The surface this nanobody covers is largely helical, with a mix of nonpolar and acidic side chains bordered by loops and a bit of strand. It belongs to a putative death-on-curing protein from Bacillales.

Target sequence: MVYYLTAEEIIFLHYTIMEMYDDAEQAGIKFPDKFAWMLERPKTKLFGEEQFPSIIEKACCYYHSIATGHIFHNGNKRTALAVFVTFLDLNGYELTMTNKEAEDFTVYLAEDAKFRGNDCIQHLVRELKDYIRPIQKQKE

Starting nanobody: EVQLVESGGGVVQPGGSLRLSCVASRIGYIIRLAAWYRQTPGNQRDWLATIIGDVITRYADSVKGRFTVSRDNAKNTVYLQMNSLRPEDTALYYCRDTLYGYWGQGTLVTVSS

Predicted starting complex, target first:
């Protein structure tokens, strides 16, 4: 069963991130409609079919929406990475990038034209899948 | 560079309780998102519980109702209260900062008669 992040959890994470970087005065939702859409995007169904069935695809929905959507007044990239990593962890996956690699990738995601358009989540998944693995489970 | 340090492990009888603690080594570092994992020999880490701040918690079904994750903001310490311990809870217990992926070195819990 998939644990989806709630609005409260994402808002708390956003303000926590902003406080961590001493930017709390610049915190807050800028575009409430985009925030609401970001919450529902990973659950998207068309004709009864989930459009993002895997955990990795759903994580990339959050990551992309926040990094590129200008949802918050400030801290969108930092919040995007935090939400992405948190969603993966809660659903049994880990990002294997270093902190620096992940921060650089987040800038790349926010700026590169390949992440605009109809196939953006598929592009993002393709580039990230080798850096996302199940948190190690018992193996015999 | 941040190191997480777990403590509070030990030997306890079945039905007993232990409280594990997790702190960051770096002064001023605040653990915002923490998770507890455990590992038996064979290099498997099983997720147990997650806390976001000091109010939002989530638990694995195997420990729900027996384990409680909490945080003391004044001490910047994350806790795992483990009650009604069973022999299958014997493991190395890890704290993880899920925001940046830091792991601790683990604290051993042994549940045996």

Both chains are numbered sequentially, without an antibody numbering scheme. All structures and binding effects here are model predictions, not experimental findings. Each mutant is built on and compared with the reference, the best design so far. The first reference is the starting nanobody, which the model cannot place reliably on the target.

What does R to K at position 32, in the binder's CDR1, do?

Result: Predicted binding is essentially unchanged, and the reference stays. One long, positive side chain replaces another, and neither version has a reliable pose from which to read contacts.

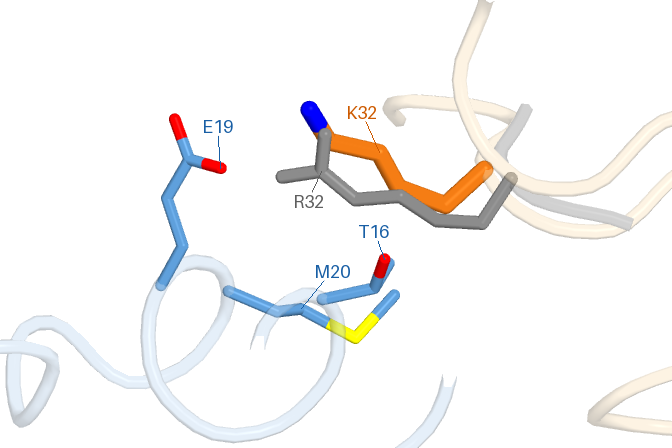
R to K at position 32 near target T16, E19 and M20, with the old side chain gray, the new one orange and target residues blue. Only one of the repeated predictions is pictured each time, with dashes for its possible hydrogen bonds; the description keeps to bonds found in a majority of the models.

How does A to K at position 35, also in CDR1, fare?

Result: The mutant ranks lower and is dropped. A methyl group becomes a long, charged chain, but with the pose uncertain before and after, contacts cannot explain the decline.

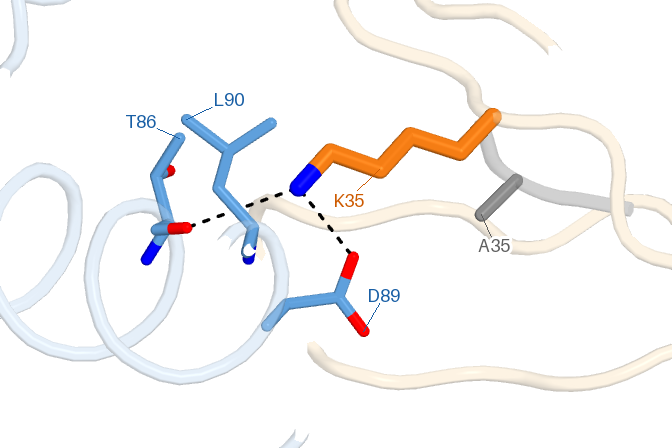
A to K at position 35, with target T86, D89 and L90.

What about R to P at position 32?

Result: This mutation is predicted to improve binding, and the mutant becomes the reference. A defined pose emerges, with P32 against target M20. Proline's nonpolar ring suits methionine and may also steady the loop, advantages that neither arginine nor lysine offers.

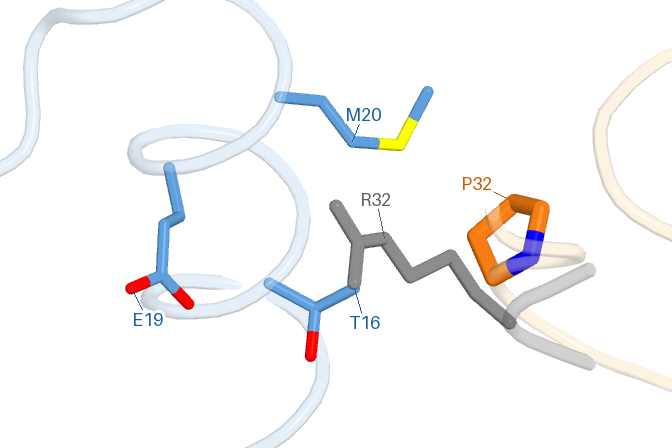
R to P at position 32, with target T16, E19 and M20.

What follows from L to I at position 99, in CDR3?

Result: The calculation disfavors it, so leucine stays. L99 rests against target I17 and A82, whereas isoleucine keeps only A82. The pose shifts, bringing binder I52 onto target L90 but breaking the salt bridges from binder R58 to target E9 and binder R96 to target D89. Side-chain shape seems to matter here, beyond being nonpolar.

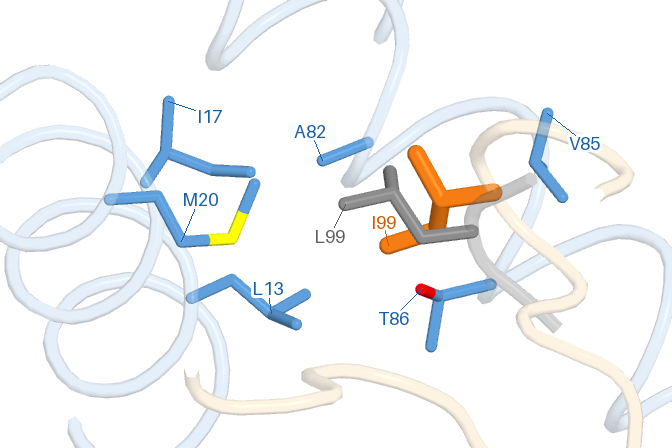
L to I at position 99, with target I17, M20 and A82 among the residues drawn.

How does the model treat R to T at position 58, in CDR2?

Result: The mutant comes out far behind in the prediction and is discarded. Short, neutral threonine cannot replace arginine's salt bridge to target E9, and the binder no longer has a dependable placement.

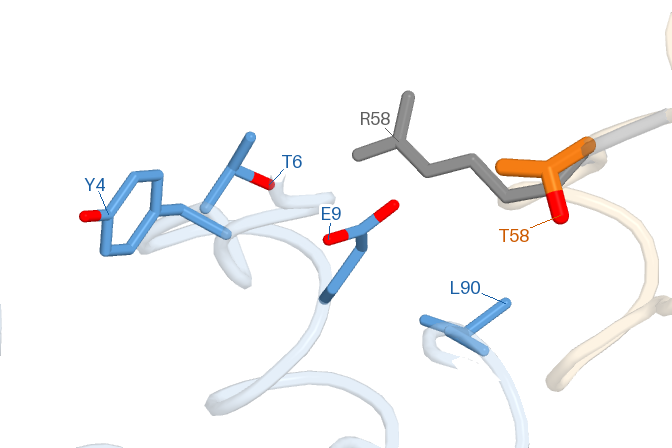
R to T at position 58, laid onto the earlier design's pose, with target Y4, T6, E9 and L90.

What happens with Y to L at position 100, in CDR3?

Result: The two rank about level, and tyrosine is retained. Y100 lies against target M20 and N99 and hydrogen-bonds to Y21, while leucine only grazes N99. New contacts may compensate: binder Y37 hydrogen-bonds to the target's D89 backbone, and binder Q39 and W47 meet target K137 and Y3, respectively.

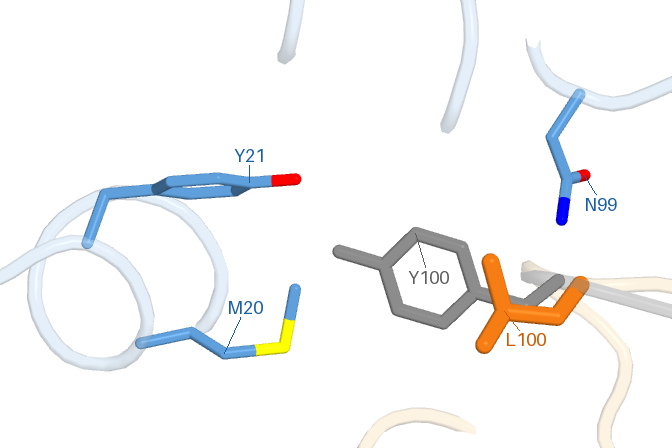
Y to L at position 100, with target M20, Y21 and N99.

What is the effect of R to V at position 58?

Result: It is predicted to impair binding severely and is not kept. Valine has no charge to pair with target E9, and the model again cannot settle on a pose.

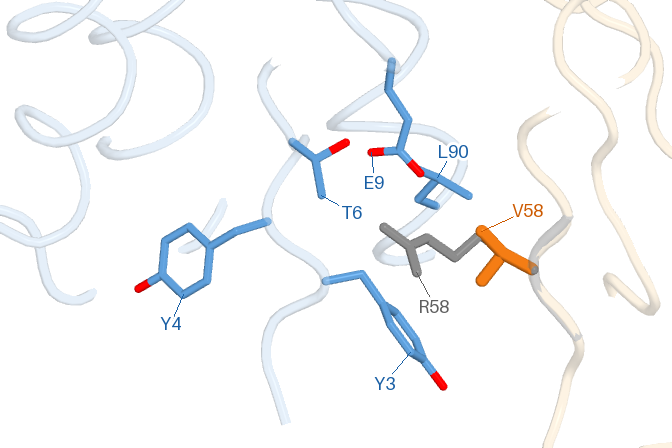
R to V at position 58, laid onto the earlier design's pose, with target Y3, Y4, T6, E9 and L90.

And R to N at position 58?

Result: This mutant ranks lower, so arginine remains. Asparagine can donate hydrogen bonds, yet the salt bridge to target E9 is gone and the pose becomes uncertain. Polarity alone appears insufficient.

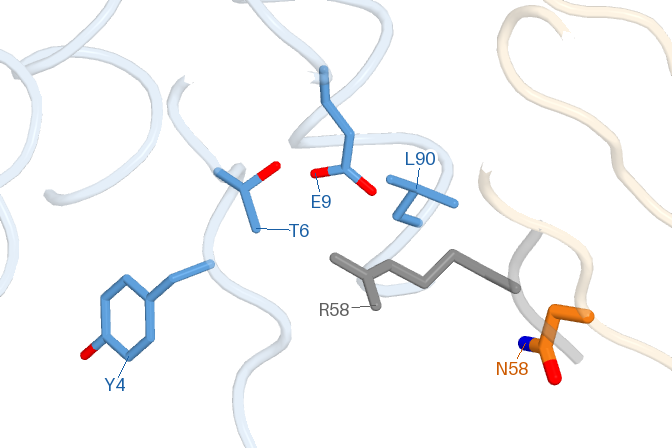
R to N at position 58, with target Y4, T6, E9 and L90.

Where does Y to P at position 100 land?

Result: It comes out behind in the prediction and is set aside. Proline keeps contact with target N99 but loses M20 and the hydrogen bond to Y21. Leucine gave those up without a penalty, so the difference may lie in proline's backbone constraint or the lack of compensating contacts.

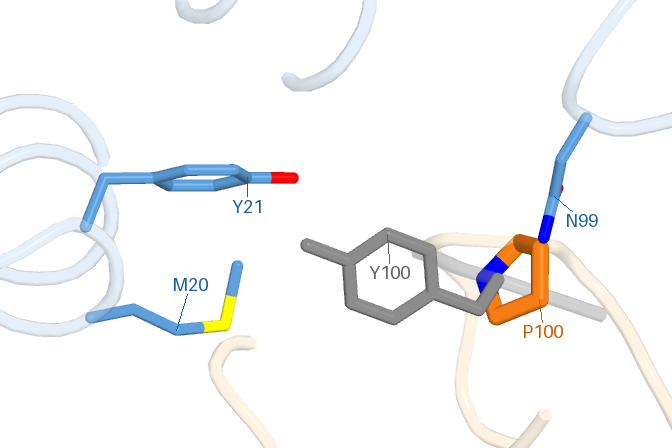
Y to P at position 100, with target M20, Y21 and N99.

What comes of Y to I at position 102, in CDR3?

Result: The calculation shows no clear preference, and the reference stands. Tyrosine only brushes target N99 and isoleucine has no consistent partner, while binder W103 gains contact with target I135. Little seems to depend on this side chain.

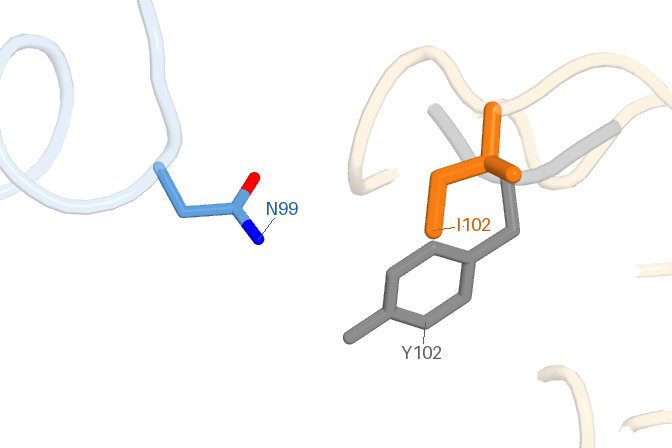
Y to I at position 102, with target N99.

How does A to Y at position 35 compare?

Result: By the model, this mutant is much less likely to bind, and alanine stays. A35 sits just within reach of target D89, and with tyrosine no reliable pose is found. Since lysine also ranked lower, there may be little room here.

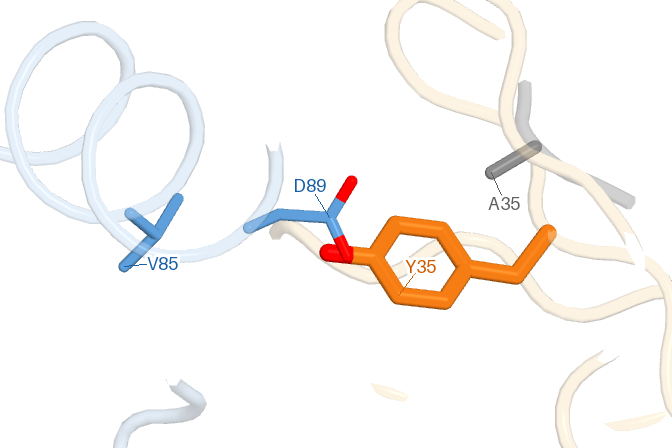
A to Y at position 35, with target V85 and D89.

What does T to V at position 98, in CDR3, bring?

Result: The calculation favors this mutant, which becomes the reference. Both side chains lie against target D89, but valine has a methyl in place of the hydroxyl, which may be easier to bury in the same space. Elsewhere, binder W47 takes over from binder T50 against target L90, and binder W103 meets target I135.

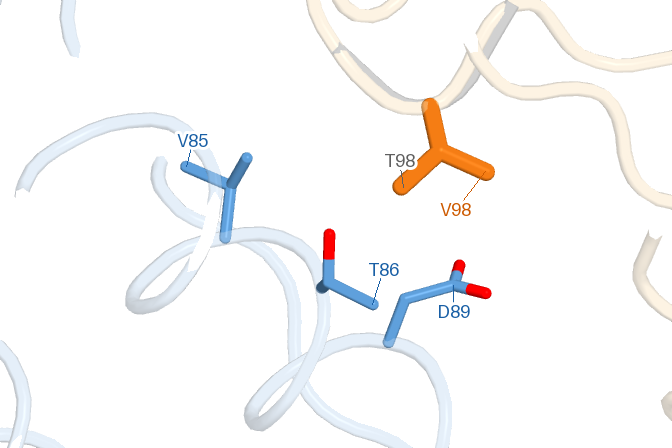
T to V at position 98, with target V85, T86 and D89.

What if the mutation is L to R at position 99?

Result: The mutant ranks lower and is not carried forward. Leucine nestles among target I17, M20 and A82. Arginine instead hydrogen-bonds to target Y3 and forms a salt bridge with E9, in a different pose. The nonpolar patch probably suits a charge poorly, and new polar contacts do not guarantee a better prediction.

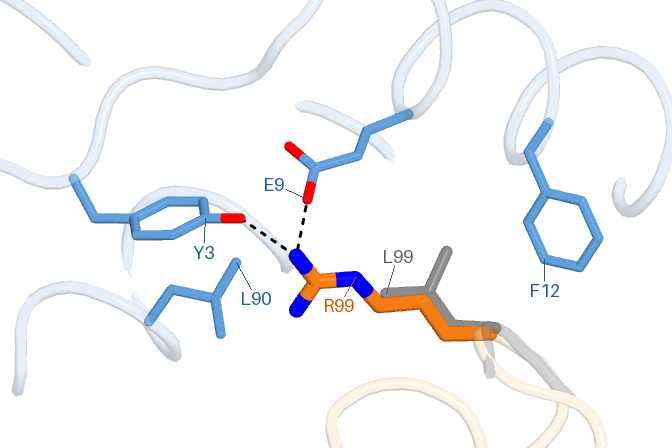
L to R at position 99, with the old binder laid onto the new pose and target Y3, E9, F12 and L90 drawn.

How does R to S at position 96, in CDR3, turn out?

Result: A large loss of binding is predicted, so arginine is kept. R96 forms salt bridges with target D89 and E94. Small, neutral serine has no lasting target contact and the binder sits differently, suggesting that these charge pairs help fix its orientation.

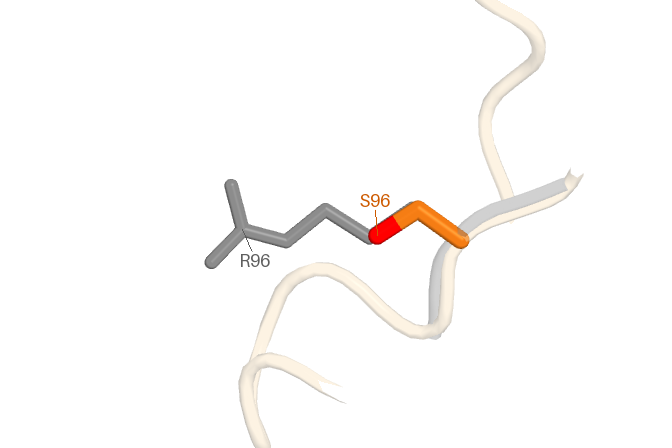
R to S at position 96, with the old binder laid onto the new pose and no target residue close enough to draw.

What does the model make of L to V at position 33, in CDR1?

Result: This mutant comes out far ahead in the prediction and becomes the reference. Leucine presses against target T86, while valine only lightly touches L13 and T86, and binder L99 loses target I17. The contacts do not explain the gain, though a shorter side chain might ease crowding.

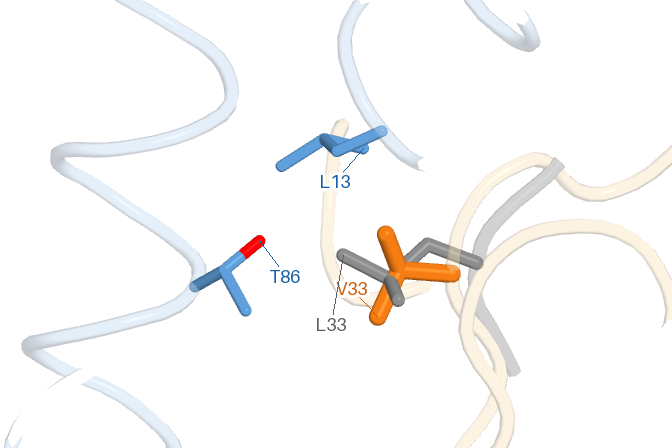
L to V at position 33, with target L13 and T86.

What changes with R to K at position 58?

Result: Binding is predicted to suffer, and the reference holds. Lysine preserves the salt bridge to target E9 and the contact with L90, but lacks arginine's hydrogen bond to the target's Y4 backbone. Arginine's broad guanidinium group can apparently serve both polar partners at once.

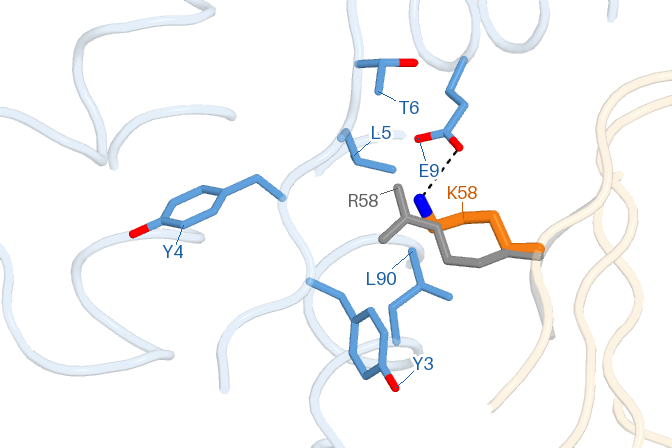
R to K at position 58, with target Y4, E9 and L90 among the residues drawn.

How does V to W at position 98 rank?

Result: It ranks far lower and is rejected. Valine fits against target T86 and D89, whereas tryptophan leaves the pose unresolved. Its large rings probably overfill a space that accepts threonine or valine.

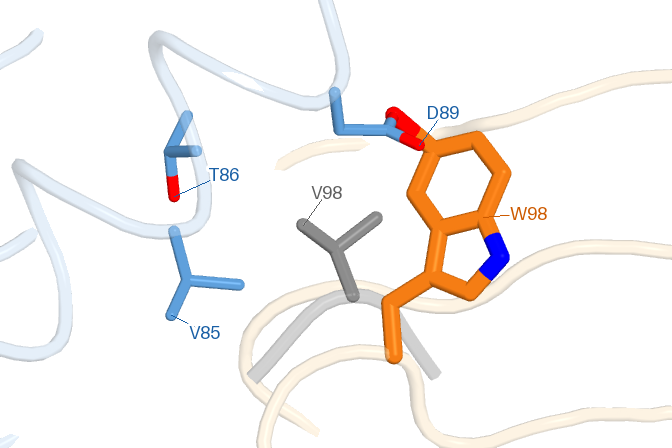
V to W at position 98, with target V85, T86 and D89.

The best design overall carries R to P at position 32, L to V at position 33 and T to V at position 98. It ranks far above the start, and the model is confident in its interface.

Final nanobody: EVQLVESGGGVVQPGGSLRLSCVASRIGYIIPVAAWYRQTPGNQRDWLATIIGDVITRYADSVKGRFTVSRDNAKNTVYLQMNSLRPEDTALYYCRDVLYGYWGQGTLVTVSS

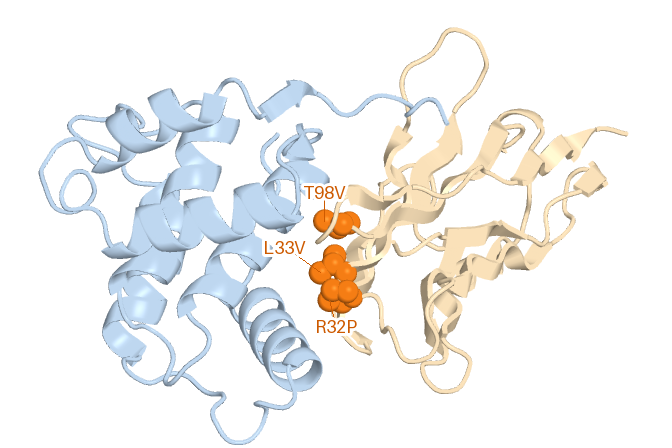
The whole final complex, with the target pale blue, the binder pale orange and the side chains that differ from the start as orange spheres.

What does this target want from a binder?

The predictions favor arginines at binder positions 58 and 96, the former pairing with target E9 and the Y4 backbone, the latter with D89 and E94. They also favor nonpolar side chains of the right shape: proline at 32 against target M20, leucine at 99 against M20 and A82, and compact valines at 33 and 98 near T86. Binder Y100 and Y102 hydrogen-bond to target Y21 and N99, though leucine and isoleucine, respectively, were tolerated in an earlier reference.

Other modelled contacts were not tested by mutation. In CDR2, I52 and I56 cover the target helix around E9, while framework residues Y37, Q39, W47 and W103 meet target D89, K137, L90 and I135, respectively.

The calculations argue against replacing either arginine, even with lysine at 58. They also disfavor bulk at 35 or 98, isoleucine or arginine at 99, and proline at 100.